The target is a CopZ zinc binding domain-containing protein from Kiritimatiellales.

Target sequence: MKTEPFKICTTCSKHWETLEDFLADPELELSGYQVYFEDLKGGLFYFTHLHENCFTTLAIPVKAFTGLSNRPMLASRSDKPVCCPDLCVRKNELDPCPVECECIWVREIMQIIRDRKIQA

Starting minibinder: QRRRFRFSESMYREVRKLLRSGDPSSADFRLPKGMSEELHLRAAEVVFDIVRRGGSIEEVRRALREIEREQ

Structure prediction before any mutation:
């Protein structure tokens, strides 16, 4: 494992040493998700750093959060399911998806992140 | 009459760095304060998508000028 911090904000230089530190910070809000259907782990979660002198959108790969879940993690989505509500193409849509598809594990990771933010 | 915000030249400088790296996850950039959250996320999405597919700064400028017109 690298000795580098989990994330550094390039605007205000705030450091988060670990994923747990990042998730515990109340000034970070999950604000978006940009899917890459051909490489689900390479998709981006967007966090807004709400600190008064910052307000920067941080882009972090989905891969950085895969340790939060034990669900099988498919590498891509090859087919759109029939009942797909198209949540993944709406970048500010963060709610759970009712459809089991090849992407569902990413959507569930989003819920884990949101639940951690509420409890923190 | 609504106030209009423009993306700054310093922001385009940061985007050039991203374009040289070719990795949309390699850096953040600050978006203008006062822009709606919806437009903010759209601007980030557009920039990172262009970076991922190896586009040019001219593509970024064109796309972000369109977003400026939507405010």
């Amino acid at each position: 494992m690298k000795t580098e911090p989990f994330k550094i904000c390039t605007t205000c230089s705030k450091h988060w040493e670990t994923l747990e530190d990042f998730l515990a910070d109340p000034e970070l809000e999950l604000s978006g998700y940009q899917v890459y259907f051909e490489d689900l782990k390479g998709g981006l979660f967007y966090f807004t750093h709400l600190h008064e002198n910052c307000f920067t959108t941080l882009a972090i790969p989905v891969k950085a959060f895969t340790g939060l879940s034990n669900r099988p993690m498919l590498a891509s989505r090859s087919d759109k399911p029939v009942c797909c509500p198209d949540l993944c193409v709406r970048k500010n849509e963060l709610d759970p998806c009712p459809v089991e598809c090849e992407c569902i594990w990413v959507r569930e990771i989003m819920q884990i992140i949101r639940d951690r933010k509420i409890q923190a | 009459q609504r106030r209009r915000f423009r993306f700054s030249e310093s922001m385009y400088r940061e985007v050039r760095k991203l374009l040289r790296s070719g990795d949309p996850s390699s850096a953040d950039f600050r978006l203008p304060k006062g822009m709606s959250e919806e437009l903010h996320l759209r601007a980030a999405e557009v920039v990172f998508d262009i970076v991922r597919r190896g586009g040019s700064i001219e593509e970024v400028r064109r796309a972000l000028r369109e977003i400026e017109r939507e405010q």

All structures and binding effects here are computed, not measured.

## Mutant 1

Which way does affinity shift with phenylalanine in place of the binder's Leu41? Neither way; it is likely about unchanged. Neither the starting design nor this bulkier second-helix variant settles into a reliable pose, so the start remains the incumbent.

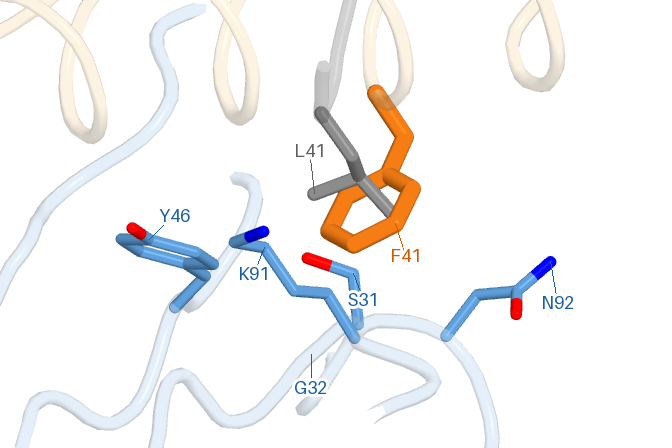
Phenylalanine replacing Leu41, with the old side chain gray, the new orange, and target residues including Gly32 and Tyr46 blue. Here and below, any dashes link polar atoms that lie close in one sampled model; only those that persist from model to model count as bonds in the text.

## Mutant 2

Is there any binding benefit from phenylalanine in place of Arg52? None; it is a predicted liability. The second helix trades a positive charge for a ring, but no dependable pose shows why that hurts.

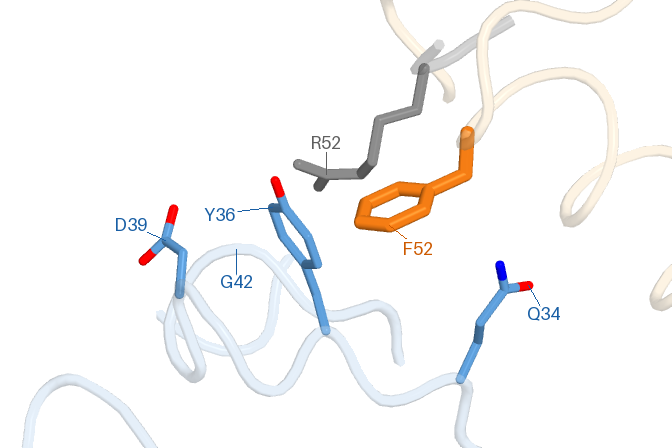
Phenylalanine replacing Arg52, with target Tyr36, Asp39 and Gly42.

## Mutant 3

Should I prioritize a binder with histidine in place of Phe48, arginine in place of Asp49 and lysine in place of Arg52? No; predicted binding falls. The pose stays uncertain, and none of these second-helix changes can be blamed individually.

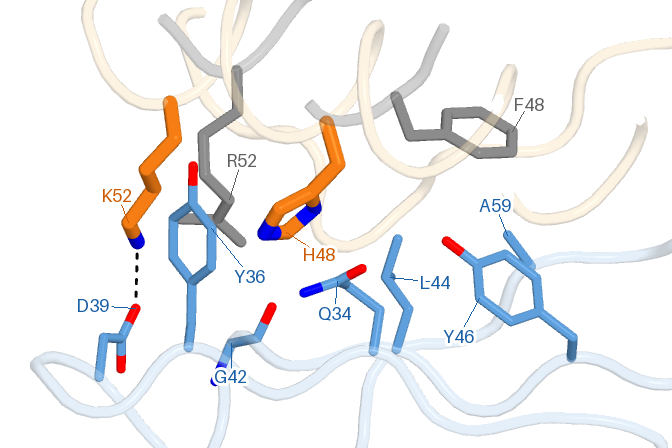
Histidine replacing Phe48 and lysine replacing Arg52, with target Tyr36, Leu44 and Tyr46.

## Mutant 4

Would you keep or drop tyrosine in place of Arg52? Either way; modelled binding hardly shifts, and the incumbent stays. Tyrosine's hydroxyl may make it more tolerable than phenylalanine, but there are no trustworthy contacts to check.

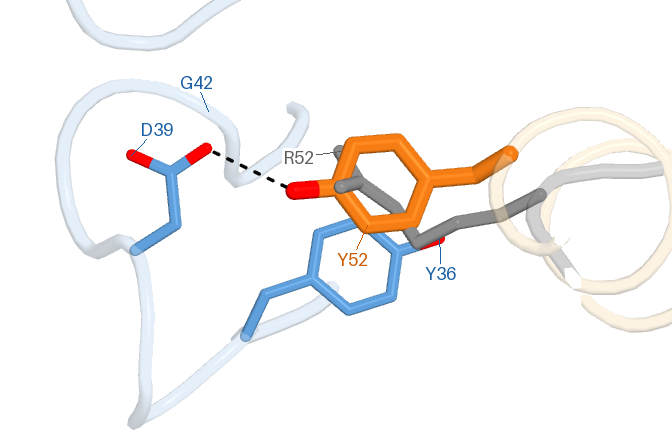
Tyrosine replacing Arg52, with target Tyr36, Asp39 and Gly42.

## Mutant 5

Is binding gained or reduced with threonine in place of Ser25, alanine in place of Phe48 and glutamate in place of Asp49? Neither, by prediction. Conservative changes in the loop and second helix accompany the loss of a ring, and the binder's placement remains unresolved.

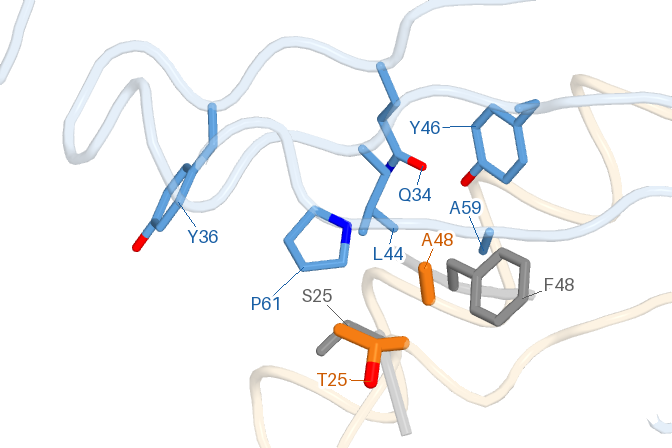
Threonine replacing Ser25 and alanine replacing Phe48, with target Leu44, Tyr46 and Pro61.

## Mutant 6

Which way does affinity move with isoleucine in place of Pro24, alanine in place of Leu41 and leucine in place of Phe48? It likely stays about level. A pose does emerge: the loop's Ile24 grazes target Lys91, Ala41 rests against target Ala59 and Pro61, and Leu48 meets target Tyr46. These mostly hydrophobic contacts bring no clear advantage, so the incumbent stands.

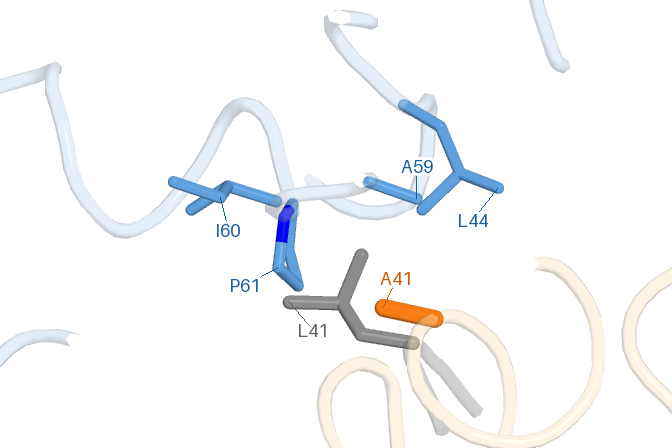
Alanine replacing Leu41, with the old binder laid onto the new pose and target Ala59 and Pro61 drawn.

## Mutant 7

Does binding benefit from methionine in place of Asp28, serine in place of Phe29 and lysine in place of Glu45? No; the set is a computed liability. The loop loses an acid and a ring while the second helix reverses a charge, but without a credible pose the cause is unknown.

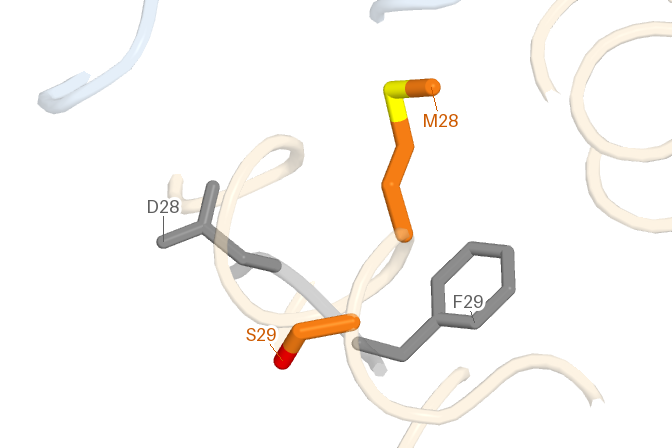
Methionine replacing Asp28 and serine replacing Phe29, with the old binder laid onto the new pose and no target residue close enough to draw.

## Mutant 8

Should I prioritize arginine in place of Ser25, methionine in place of Leu41 and valine in place of Asp49? No; binding is expected to fall. Valine suits helices poorly, but the unsettled pose leaves the loss unexplained.

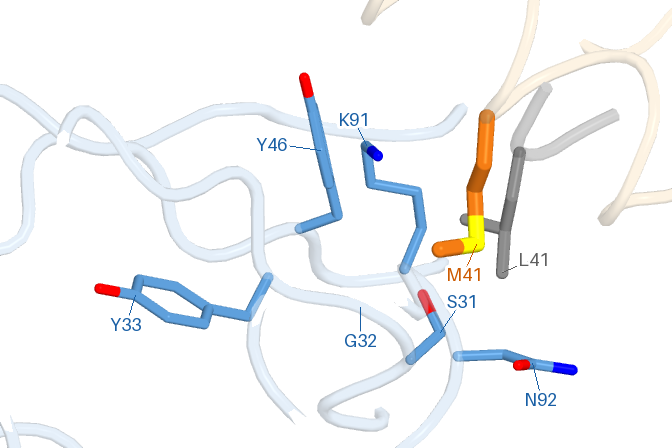
Methionine replacing Leu41, with target Ser31, Gly32 and Tyr46.

## Mutant 9

Would you keep glutamate in place of Asp28, methionine in place of Leu41 and asparagine in place of Asp49? Either way; predicted binding is similar. This mutant does find a pose. Glu28 forms a salt bridge with target Lys7 and lies against target Thr10 and Leu58. Met41 contacts target Ser31, Tyr46 and Lys91, while Asn49 hydrogen-bonds to target Gln34. The chemistry looks complementary, yet the incumbent holds.

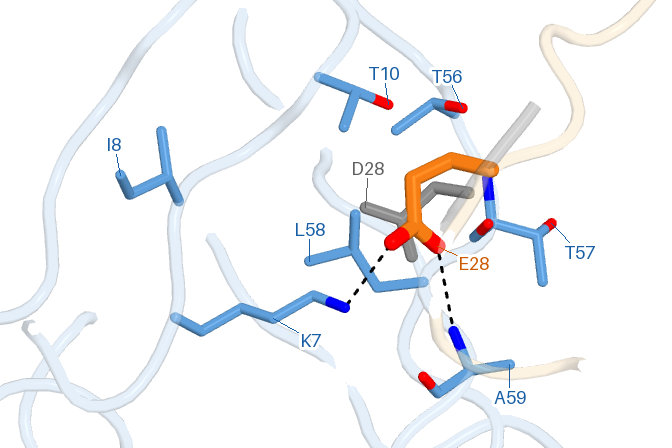
Glutamate replacing Asp28, with target Lys7, Thr10 and Leu58.

## Mutant 10

Is binding gained or reduced with serine in place of Asp49? Neither, in the model. Removing this second-helix charge leaves the pose undetermined and the incumbent in place.

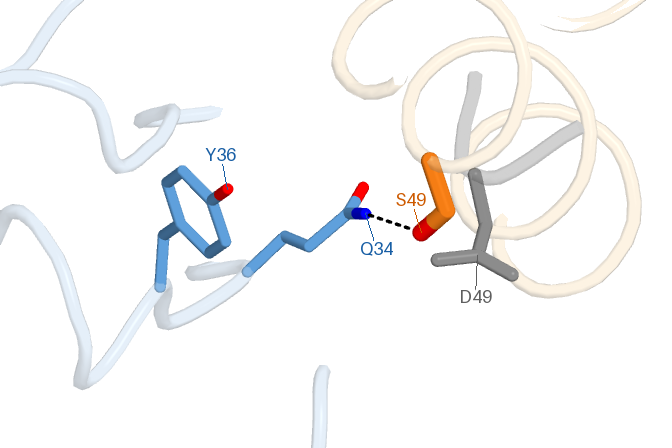
Serine replacing Asp49, with target Gln34 and Tyr36.

## Mutant 11

Which way does affinity go with valine in place of Ala27, glutamine in place of His40 and methionine in place of Glu45? Upward; it likely rises greatly, and this becomes the incumbent.

The binder now has a defined pose. On the second helix, Met45 lies against target Gly32, Gln34, Tyr46 and Lys91, with its backbone hydrogen-bonded to Gln34. Gln40 hydrogen-bonds to target Thr57 and the backbone of target Phe55, while the loop's Val27 brushes target Lys7. Flexible, nonpolar methionine plausibly suits this strand surface better than glutamate, which is costly to bury, but the credit belongs to the changes together.

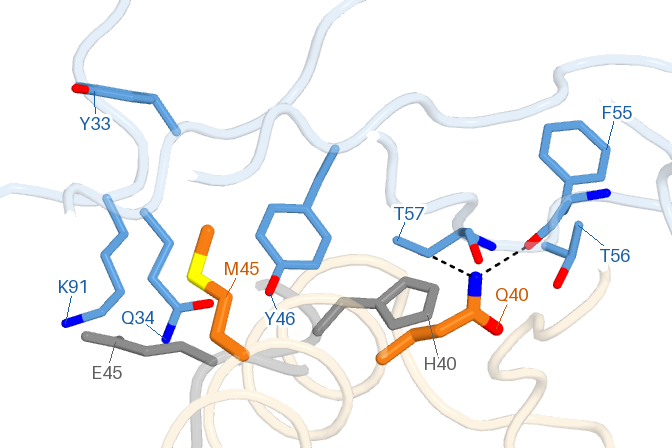
Methionine replacing Glu45 and glutamine replacing His40, with target Gln34, Tyr46, Phe55 and Thr57.

## Mutant 12

Is there any benefit from glutamine in place of Glu37, tyrosine in place of Phe48 and glutamine in place of Arg52? None; the set is a large predicted liability. Gln37 sits closer against target Phe55, and Tyr48 keeps phenylalanine's contacts with target Leu44, Tyr46 and Ala59. Arg52 had leaned on target Tyr36 and hydrogen-bonded to the backbone of target Gly42; the shorter Gln52 bonds to target Gln34 instead. The binder's loop also loses hydrogen bonds to target Thr10 and Thr57. Losing both sets of anchors may explain the drop.

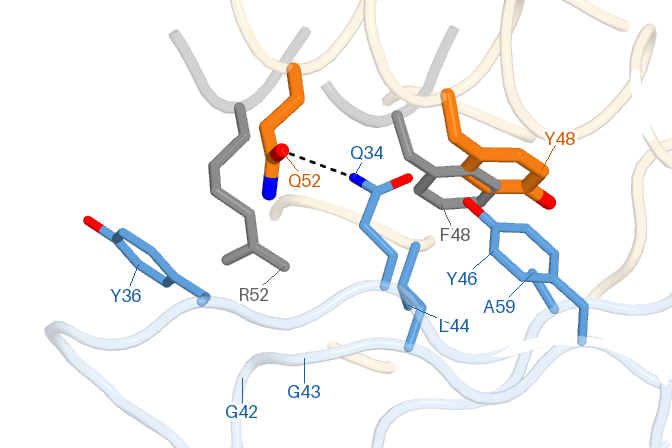
Tyrosine replacing Phe48 and glutamine replacing Arg52, with target Gln34, Tyr36, Gly42 and Tyr46.

## Mutant 13

Should I prioritize tryptophan in place of Asp23, tyrosine in place of Ser26 and leucine in place of Gln40? No; computed binding falls sharply. Where Asp23 only grazed target Pro61, Trp23 covers target Phe6, Ile60, Pro61 and Ala64. Tyr26 reaches target Glu4 and Ile8 but loses serine's backbone hydrogen bond to target Thr10. Leu40 still touches target Thr57, without glutamine's hydrogen bonds. The added loop bulk may not repay the lost polar contacts.

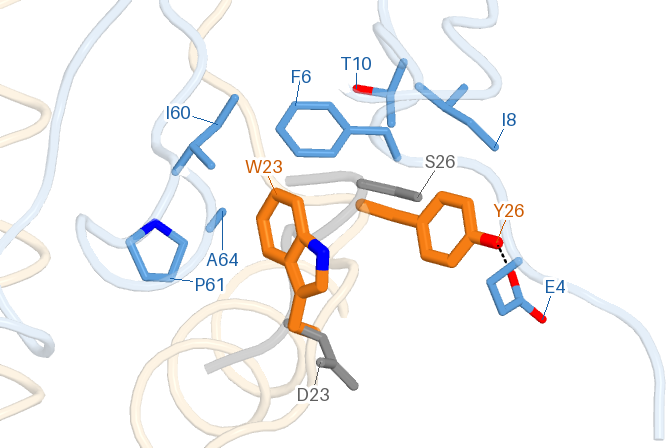
Tyrosine replacing Ser26 and tryptophan replacing Asp23, with target Glu4, Phe6, Ile8 and Pro61.

## Mutant 14

Would you keep or drop serine in place of Asp23? Either way; expected binding barely moves, and the incumbent stays. The faint touch on target Pro61 disappears, as does contact between binder Pro24 and target Ile60, suggesting that neither matters much.

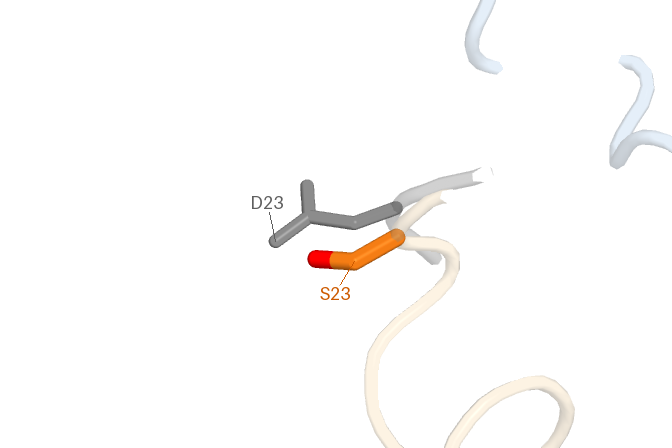
Serine replacing Asp23, with no target residue close enough to draw.

## Mutant 15

Is binding gained or reduced with valine in place of Arg52? Reduced, and heavily, by prediction. The whole pose becomes unreliable. Short, nonpolar valine probably cannot reproduce arginine's reach along target Tyr36 to the Gly42 backbone, and may also unsettle the helix.

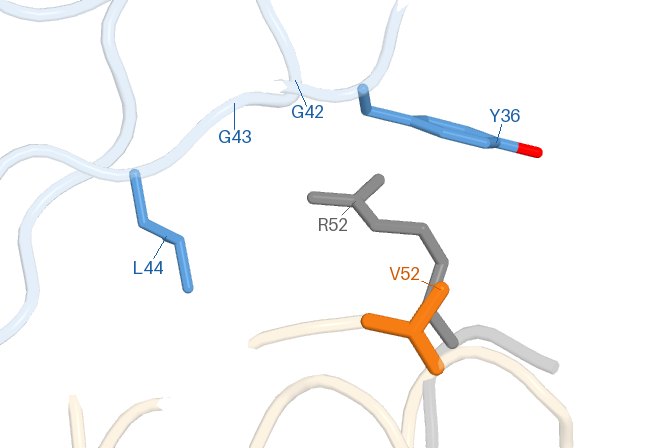
Valine replacing Arg52, with target Tyr36 and Gly42.

## Mutant 16

Which way does affinity shift with proline in place of Arg30? Upward; it likely rises, making this the incumbent. Arginine hydrogen-bonded to the backbone of target Cys54, whereas proline just brushes target Thr11 and Thr56. Binder Gln40 also loses its contacts with target Phe55 and Thr57. Contacts do not explain the gain; proline may stiffen the loop in a shape that fits.

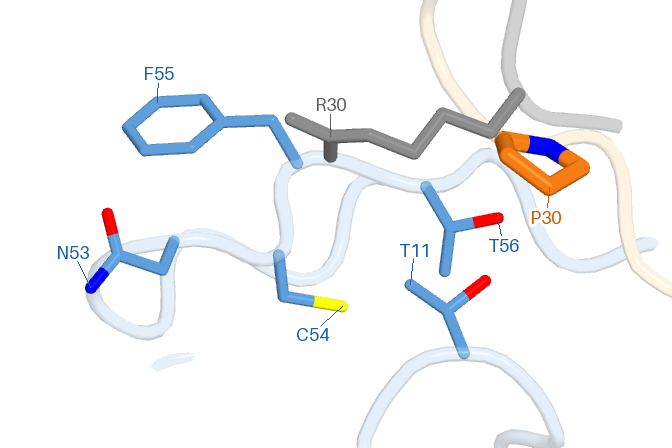
Proline replacing Arg30, with target Thr11, Cys54 and Thr56.

## Mutant 17

Does binding benefit from isoleucine in place of Phe29, alanine in place of Phe48 and glycine in place of Ser56? No; the predicted loss is large. Ile29 retains the backbone hydrogen bond to target Thr57, and position 56 has no steady contact before or after. Ala48, however, only skims the patch of target Leu44, Tyr46 and Ala59 that phenylalanine covered. Binder Val27 also loses its backbone bond to target Lys7, and binder Glu37 nears the like-charged target Glu29. The missing ring at 48 is a plausible contributor, though it is not tested alone.

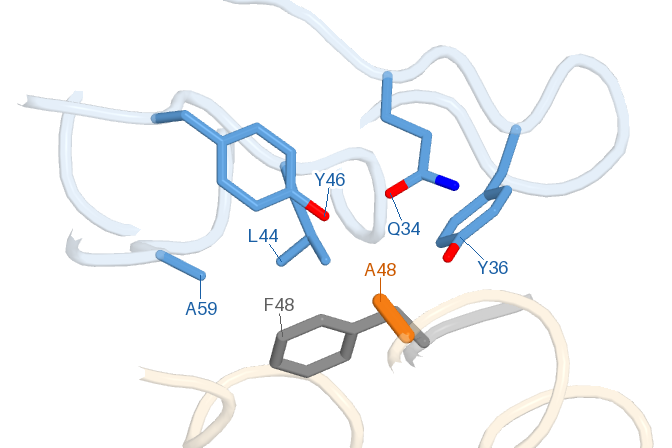
Alanine replacing Phe48, with target Leu44, Tyr46 and Ala59.

## Mutant 18

Should I prioritize isoleucine in place of Phe29 by itself? No; modelled binding falls, though less than in the previous mutant. This time the backbone bond to target Thr57 goes, and Ile29 merely grazes target Thr56. Binder Val27, Asp28 and Leu31 lose contacts with target Lys7, Thr56 and Phe55, respectively, and the same acidic pair draws close. Phenylalanine may help shape the loop, a role branched isoleucine seems to fill less well.

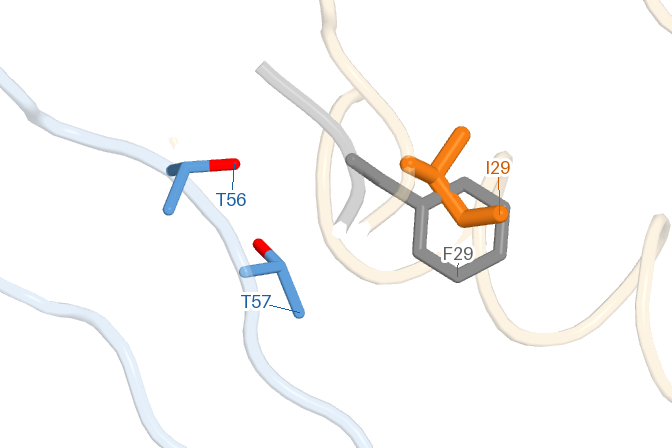
Isoleucine replacing Phe29, with target Thr56 and Thr57.

## What the target wants

The best design is mutant 16, which carries Val27, Pro30, Gln40 and Met45 and is predicted to bind far better than the start, with a confidently modelled interface.

Final sequence: QRRRFRFSESMYREVRKLLRSGDPSSVDFPLPKGMSEELQLRAAMVVFDIVRRGGSIEEVRRALREIEREQ

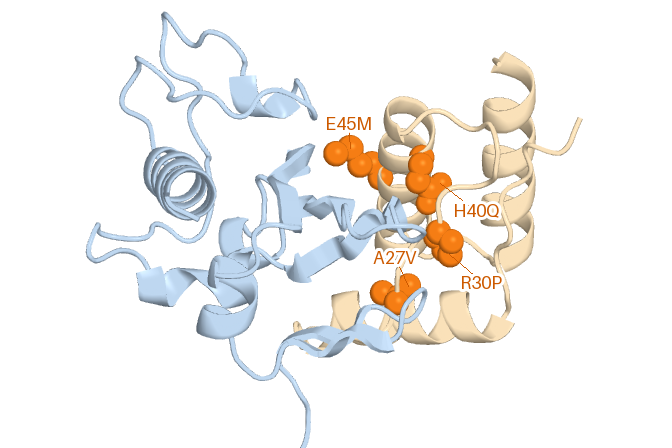
The final complex, with the target pale blue, the binder pale orange and side chains that differ from the start as orange spheres.

The predictions favor a second helix that lays nonpolar side chains across the target's strands. Binder Leu41, Ala44, Met45 and Phe48 converge on target Tyr46, with Phe48 also covering target Leu44 and Ala59. Position 52 suits a long hydrogen-bond donor, arginine, reaching target Tyr36 and Gly42.

They also favor a loop held by hydrogen bonds: from the backbones of binder Ser25 and Val27 to target Lys7, from Asp28 to target Thr10, and from the Phe29 backbone to target Thr57. Phenylalanine at 29 and proline at 30 appear to support it, while binder Leu18, Pro24 and Leu31 add nonpolar contact with target Pro61, Phe6 and Phe55, respectively.

In this pose, the predictions argue against valine at 52 and isoleucine at 29 and, less certainly because those changes came in groups, against shrinking Phe48 or crowding the loop with large rings.